The target is a putative addiction module antidote protein from Brevundimonas: MSGLGITIFDPAEALTDPECMAAYVDVVAEEAGDDAGEILGALGIAVRASGSATAVAMRAGLTLEELETALAKGAEPSFEAVLKIARGLGIRIRFAAKNDVRTGKGYG

The starting binder is a nanobody (VHH) of 121 residues: QVQLVESGGGMVQPGGSLRLSCAASGFRFSFSVMHWVRRAPGKGPEWVSTIFPLGLEISYADSVEGRFTISRDNAKNTLYLQMNSLKPEDTALYYCAKEDNRVLSGEIDYWGQGTQVTVSS

Modelled complex:
Amino acid sequence: MSGLGITIFDPAEALTDPECMAAYVDVVAEEAGDDAGEILGALGIAVRASGSATAVAMRAGLTLEELETALAKGAEPSFEAVLKIARGLGIRIRFAAKNDVRTGKGYG
Amino acid sequence: QVQLVESGGGMVQPGGSLRLSCAASGFRFSFSVMHWVRRAPGKGPEWVSTIFPLGLEISYADSVEGRFTISRDNAKNTLYLQMNSLKPEDTALYYCAKEDNRVLSGEIDYWGQGTQVTVSS
Repeated sequence: MSGLGITIFDPAEALTDPECMAAYVDVVAEEAGDDAGEILGALGIAVRASGSATAVAMRAGLTLEELETALAKGAEPSFEAVLKIARGLGIRIRFAAKNDVRTGKGYG
Repeated sequence: QVQLVESGGGMVQPGGSLRLSCAASGFRFSFSVMHWVRRAPGKGPEWVSTIFPLGLEISYADSVEGRFTISRDNAKNTLYLQMNSLKPEDTALYYCAKEDNRVLSGEIDYWGQGTQVTVSS
């Protein structure tokens, strides 16, 4: 019963949910340690999954060339560029304390 | 030392089914974009299917759409290809491939050895 492929056969409707993109980047960031390249790689994968790097660049306020340069292997984009790319993907960067466990207990 | 090991190939009659597996190790499988690529006798490689991490996106070549289903099991570091309604033109050596997830263009950096699928009457 591997029929789930039917829901994926229409690439024009295979839009990636921003919450799924944020969850993916967040998981990679949690395991990246000091390796910014892993996080940049995750942003690049999210851009590709969106189906239009041009649309992401436009929403980010970047040219497509600027987006591609920022996400190239070995690139060292400014933090501002990273913030813009996240905005173009429809996701927002938040900071959490290292010991902030999302368990739902009376942590307030 | 990235390793990709395909299995599950064999000989089947037209209309039959096979399920290919690719055991992955030496990299973060769950974060990687994975592909199936095939090579028919005397031809170059032909892209078959792609699956993104966390189900962000799945795609198929027109020639296999509706008949093949790609999937992954991140707990087992295994990629799958379910092939139904097989045709003689599906006869090929099937490779599992991974991208370098740091390259925006989606460049494949490792291939498996391939598993042979033969569809003949």

The site is mostly helical. With each chain numbered sequentially, the target's C20, M21, Y24, V27, V28, I45 and A49 form a largely nonpolar surface that meets the binder's CDR1 and CDR2. Target E31 pairs with binder R28, while CDR3 lies against target G37, G44, R48, E68, L71 and K73. All structures and binding changes here are computed from modelled interfaces, not measured. Each candidate makes a replacement in the baseline, the best binder so far.

The first candidate is N101Q, at a CDR3 asparagine that only grazes target G41 and I45. It is predicted to be harmless but no improvement, so the baseline stays. The glutamine rests on target G41 and hydrogen-bonds to the backbone of E38, and binder E57 and R102 pick up contacts too. These additions bring no evident advantage.

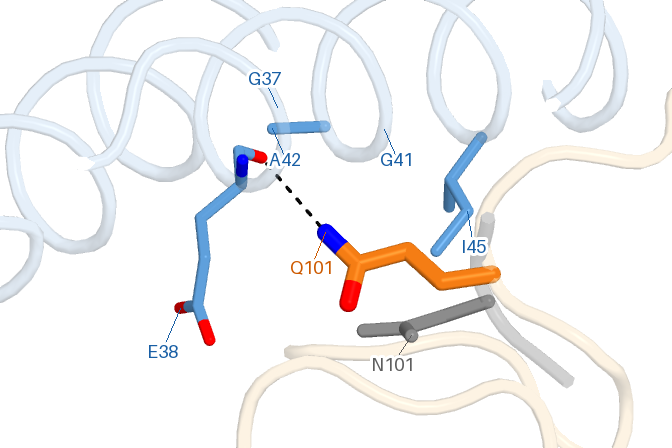
N101Q near target E38, G41 and I45, with the old side chain gray, the new one orange and target residues blue. The close-ups each come from a single predicted structure, whose polar contacts are dashed; the text goes by what most predictions agree on, which may be fewer bonds.

G106Q adds a side chain to a CDR3 glycine that brushes target R48. The candidate underperforms in silico and is dropped. It has no reliable modelled pose, so the idea that the loop needs glycine's small size or flexibility is conjecture.

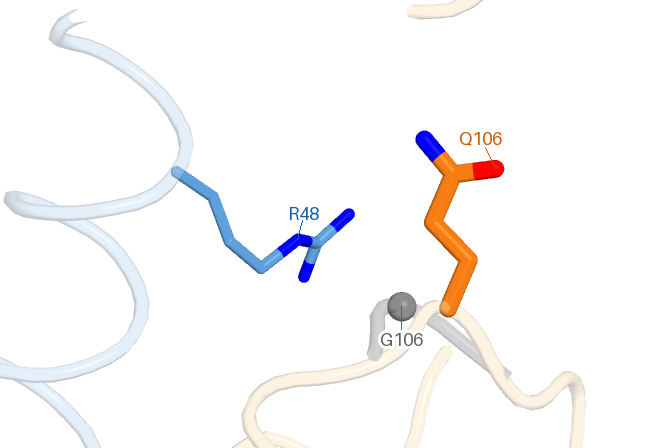
G106Q beside target R48.

In CDR2, L54M replaces a leucine lying against target Y24. This is predicted to boost binding, and it enters the baseline. Methionine keeps that contact and extends to target A23 and V27, while binder E57 meets target A49. A longer, unbranched side chain probably follows this nonpolar helix face more closely.

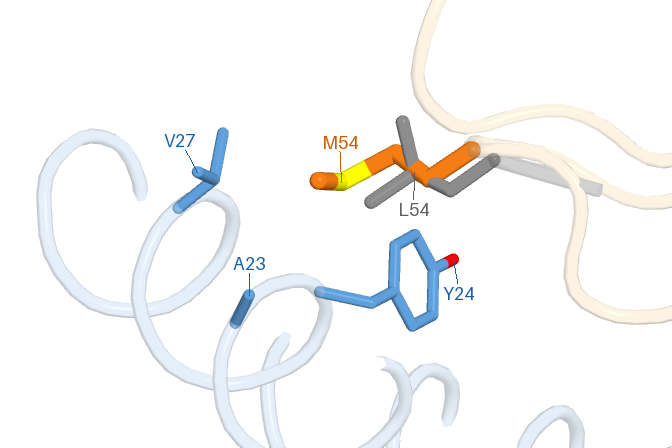
L54M with target A23, Y24 and V27.

L104F changes the CDR3 leucine seated among target G44, R48, E68 and L71. The result is a predicted gain, and F104 is carried forward. The ring retains those neighbours and adds target V47 and L67, suggesting that it better fills the space over G44, which has no side chain.

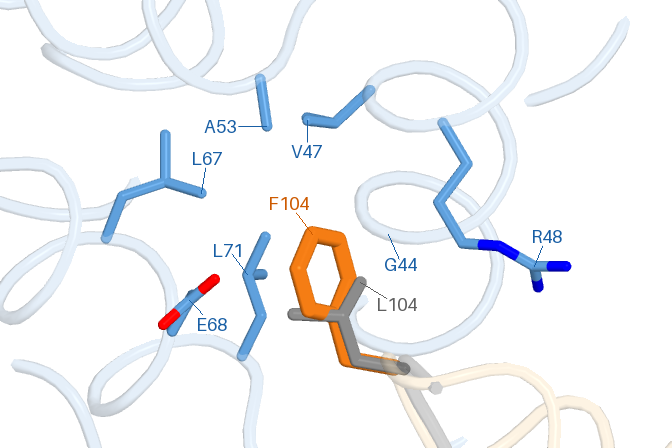
L104F among target G44, V47, R48, L67, E68 and L71.

E99D shortens the CDR3 glutamate that forms a salt bridge with target R48. The predicted effect is strongly negative, and E99 stays. The variant cannot be placed on the target with confidence. Since aspartate keeps the charge, lost reach is the likely cause.

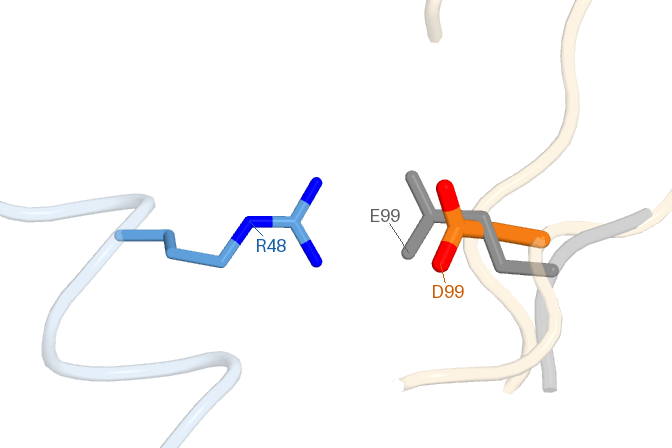
E99D, overlaid on the earlier pose, with target R48.

Next door, D100Q puts a neutral amide in place of the aspartate paired with target K73. It is predicted to be very harmful and is set aside. No dependable pose emerges, but the missing negative charge opposite the lysine is a plausible explanation.

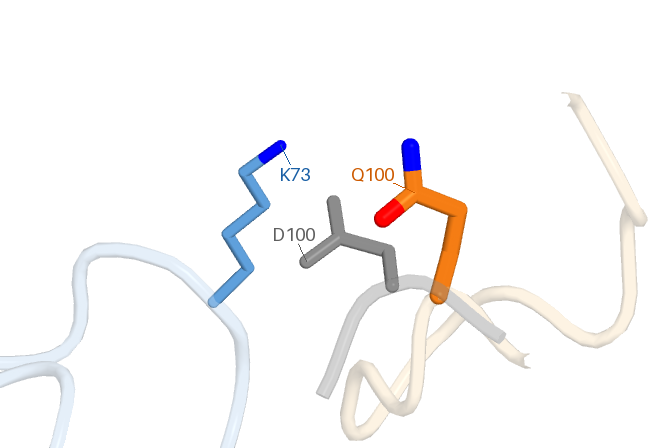
D100Q, overlaid on the earlier pose, with target K73.

L56I swaps in an isomer of the CDR2 leucine that touches target C20, M21, Y24 and A49. A large predicted loss leaves the baseline unchanged. The binder shifts, and isoleucine retains only target C20 and A49. Branching nearer the backbone seems to spoil the fit despite similar hydrophobicity.

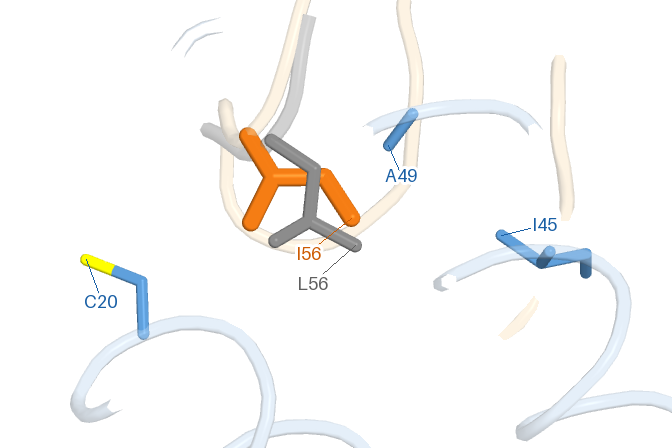
L56I near target C20, I45 and A49, with the old binder overlaid on the new pose.

R102D reverses a charge in CDR3. In this baseline, the arginine forms salt bridges with target D35 and E38 and lies along G37, E38 and K73. The replacement is predicted to diminish binding sharply and is discarded. Aspartate merely skims target G37, A72 and K73, probably because it is both short and repelled by the acidic pair.

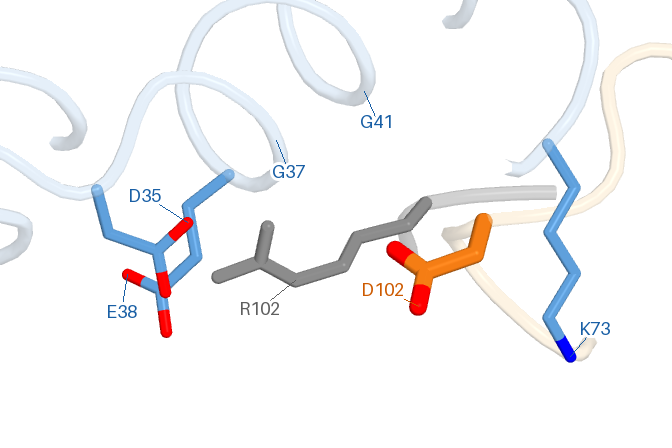
R102D with target D35, G37, E38 and K73.

F52L removes the CDR2 ring that covers target I45, R48 and A49. This candidate underperforms badly in silico, so F52 remains. Leucine loses target R48 and the pose moves, separating binder L56 from target A49 and costing binder R102 its packing against target E38. Binder W111 newly meets target L4. The broad ring may help seat the whole interface.

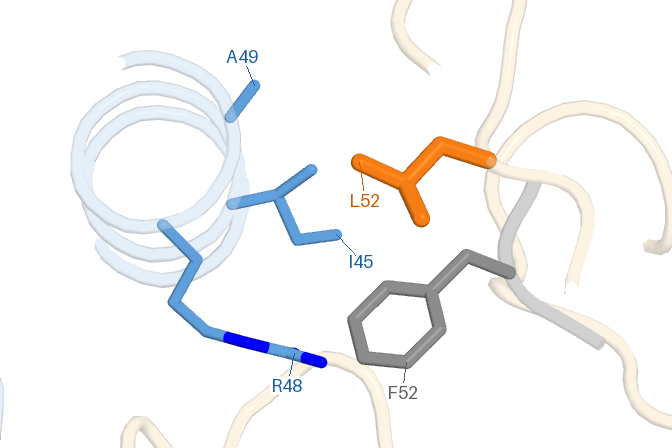
F52L against target I45, R48 and A49.

T50V exchanges a hydroxyl for a methyl at a CDR2 position with no consistent target contact. It is predicted to be helpful and joins the baseline. Valine makes no consistent contact either, so the contacts do not explain the result. Better packing within the nanobody is one possibility.

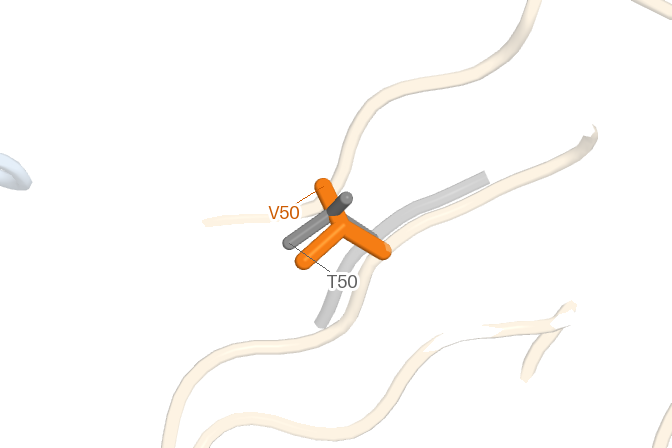
T50V, with no target residue close enough to draw.

F104L restores the original leucine where the ring now touches target G44, V47, R48, E68 and L71. The predicted loss is large, and phenylalanine is retained. Leucine holds the other contacts but misses target V47, supporting the idea that this spot rewards bulk.

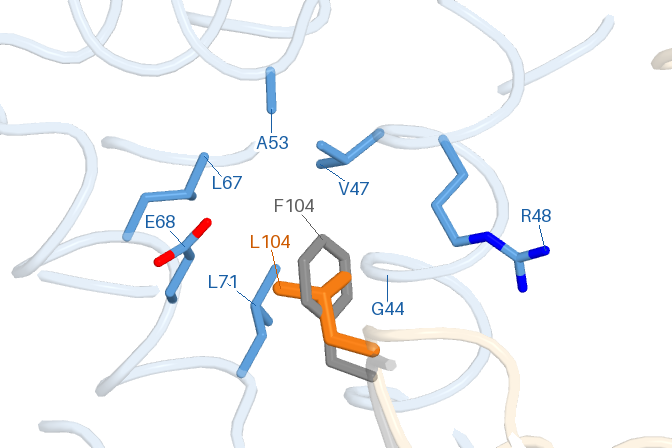
F104L among target G44, V47, R48, E68 and L71.

In CDR1, F31W enlarges a residue that rests on target V27, V28 and E31 and makes a backbone hydrogen bond to Y24. The predicted effect is neutral, and F31 stays. Tryptophan preserves the hydrogen bond and trades target V27 for E38, apparently an even exchange.

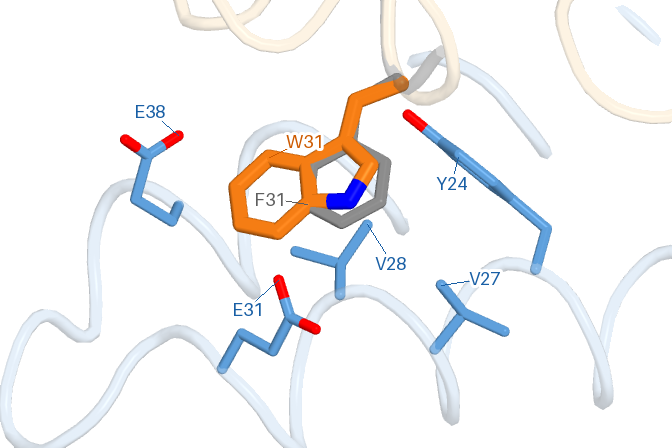
F31W with target Y24, V27, V28, E31 and E38.

N101G strips the side chain from an asparagine that now leans on target I45. It is predicted to be harmful and is not kept. The pose changes, leaving glycine in only faint contact with target G41, G44, I45, R48 and L71. Given that glutamine was tolerated, a side chain here may supply packing or restrain the loop.

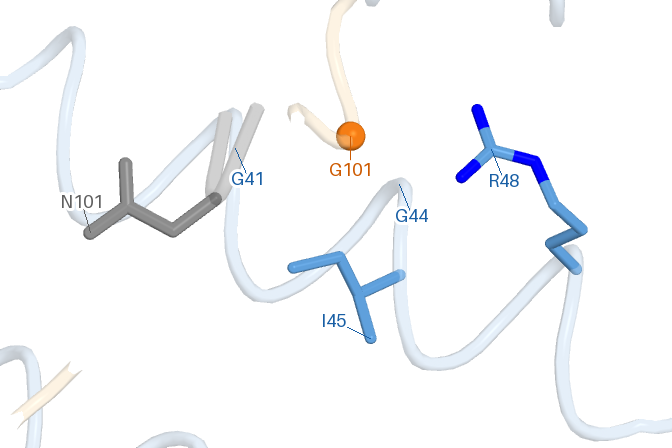
N101G near target G41, G44, I45 and R48, with the old binder overlaid on the new pose.

F104N puts a small polar group where the ring meets target G44, V47, R48, E68 and L71. It underperforms by a wide margin in silico and is dropped. Asparagine keeps only target L71, and in the shifted complex binder R28 loses its salt bridge to target E31 and binder R102 its packing on target K73. Position 104 looks like a hydrophobic anchor that supports distant contacts.

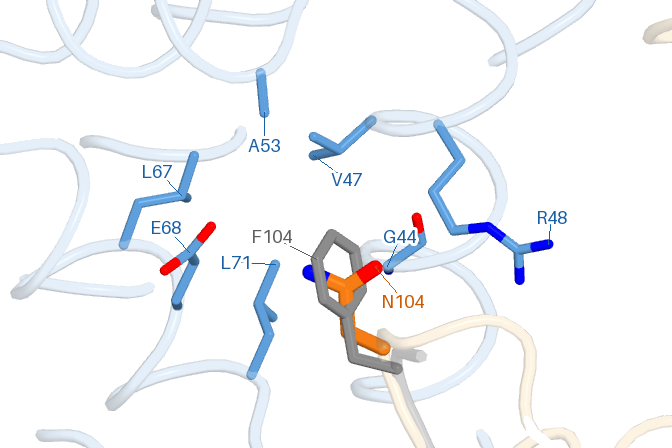
F104N among target G44, V47, R48, E68 and L71.

E99D returns on the baseline carrying V50, where the glutamate still pairs with target R48. Again there is a large predicted loss, and glutamate stays. The pose is once more uncertain, but the repeat is consistent with a need for the longer acid.

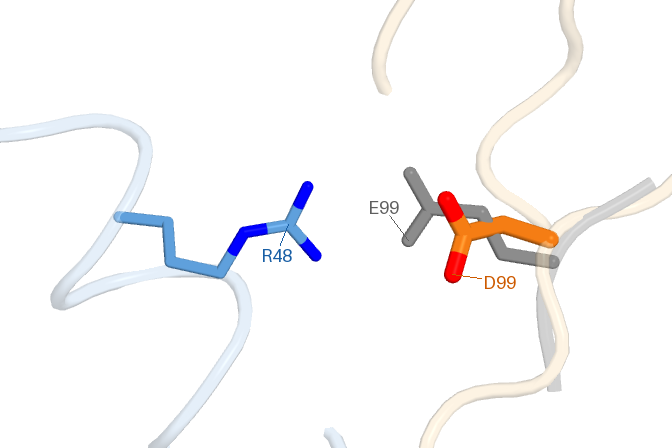
E99D and target R48, with the variant overlaid on the earlier pose.

R102K keeps the positive charge of the arginine that bridges to target D35 and E38 and also touches G37 and K73. It is predicted to diminish binding and is set aside. Lysine preserves the salt bridges, but the contact with target K73 disappears and the binder moves. Arginine's longer, flat-ended shape probably contributes alongside its charge.

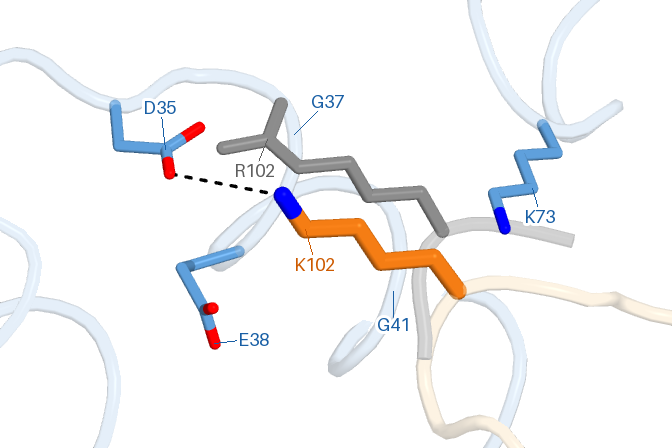
R102K with target D35, G37, E38 and K73.

M54T introduces a short, polar residue where methionine now contacts target A23 and Y24. The predicted effect is strongly negative, so M54 remains. Threonine finds no lasting contact, and in the altered pose binder L56 leaves target M21 and Y24 while binder W111 reaches target M1. Nonpolar reach at position 54 appears to help hold CDR2 against the helix.

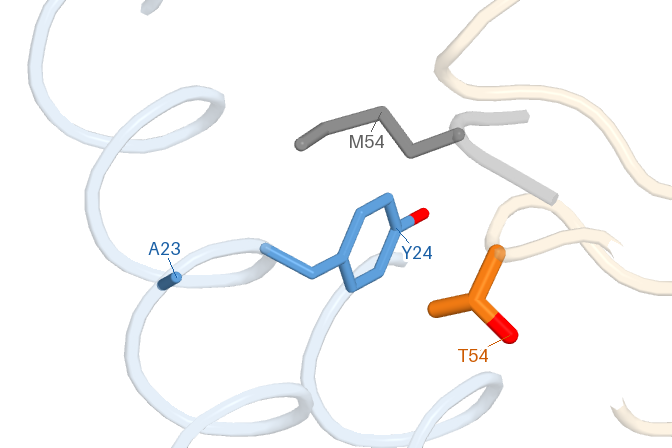
M54T beside target A23 and Y24.

D100T replaces the acidic partner of target K73 with a small hydroxyl-bearing residue. Predicted to be very harmful, it is discarded. Threonine has no stable target contact, and binder F104 trades target G44 for A53. Together with D100Q, this suggests that polarity cannot substitute for charge here.

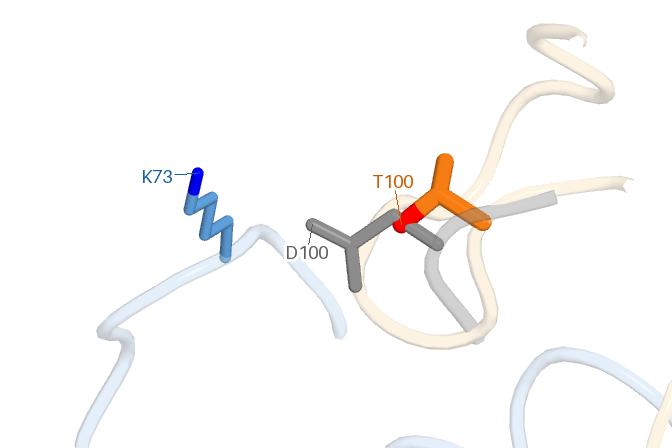
D100T beside target K73.

R102S shortens and neutralizes the arginine that engages target D35, G37, E38 and K73. The outcome is a large predicted loss, and the baseline holds. The pose shifts, the salt bridges vanish, and serine only brushes target L71, A72 and K73. Since serine brings no repelling charge, losing arginine's interactions seems damaging enough by itself.

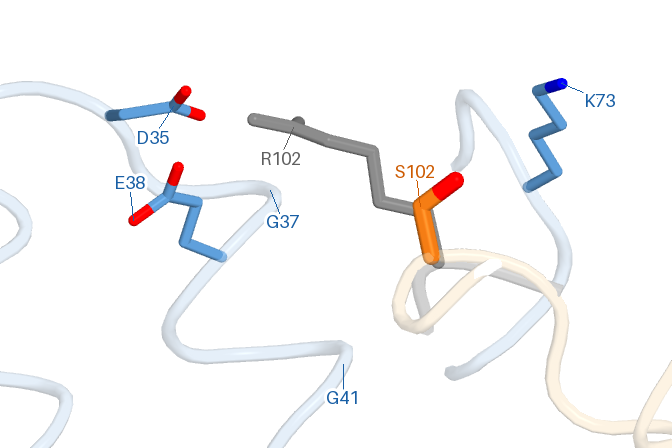
R102S with target D35, G37, E38 and K73.

The best design carries T50V+L54M+L104F. It far outperforms the starting nanobody in silico, although its interface is predicted with only moderate confidence. Its sequence is: QVQLVESGGGMVQPGGSLRLSCAASGFRFSFSVMHWVRRAPGKGPEWVSVIFPMGLEISYADSVEGRFTISRDNAKNTLYLQMNSLKPEDTALYYCAKEDNRVFSGEIDYWGQGTQVTVSS

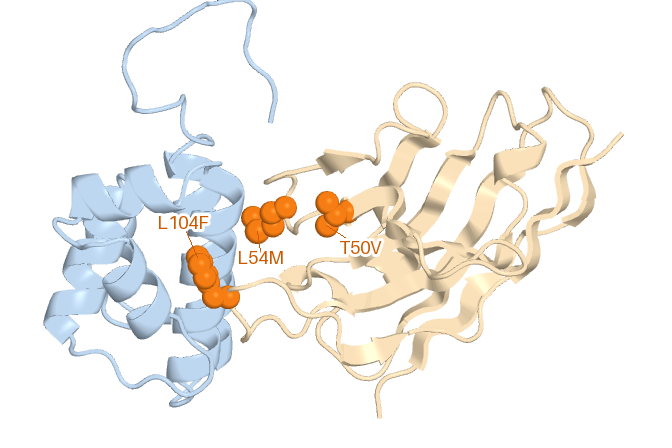
The final complex, with the target pale blue, the binder pale orange and the side chains of T50V+L54M+L104F as orange spheres.

Against this target, the predictions favor closely fitted nonpolar side chains combined with specific salt bridges. In CDR2, they favor an aromatic F52 over target I45, R48 and A49, a long, flexible M54 against target A23 and Y24, and leucine at 56 against target C20, M21, Y24 and A49. In CDR3, the preferred anchor is a bulky F104 that reaches target V47. Valine is preferred to threonine at binder position 50, for reasons the contacts leave open.

The favored charges are binder E99 opposite target R48, binder D100 opposite target K73, and binder R102 opposite target D35 and E38. Binder R28 also pairs with target E31, though no candidate tests it. There is some latitude at binder position 31, which accepts tryptophan, and at 101, which accepts glutamine.

The predictions argue against shortening the binder's acid at 99, neutralizing 100, giving up arginine at 102, or shrinking the nonpolar residues at 52, 54 and 104. They also disfavor glycine at 101 and glutamine at 106. Even conservative replacements such as L56I, E99D and R102K bring predicted losses, so side-chain length and shape deserve as much attention as chemical class.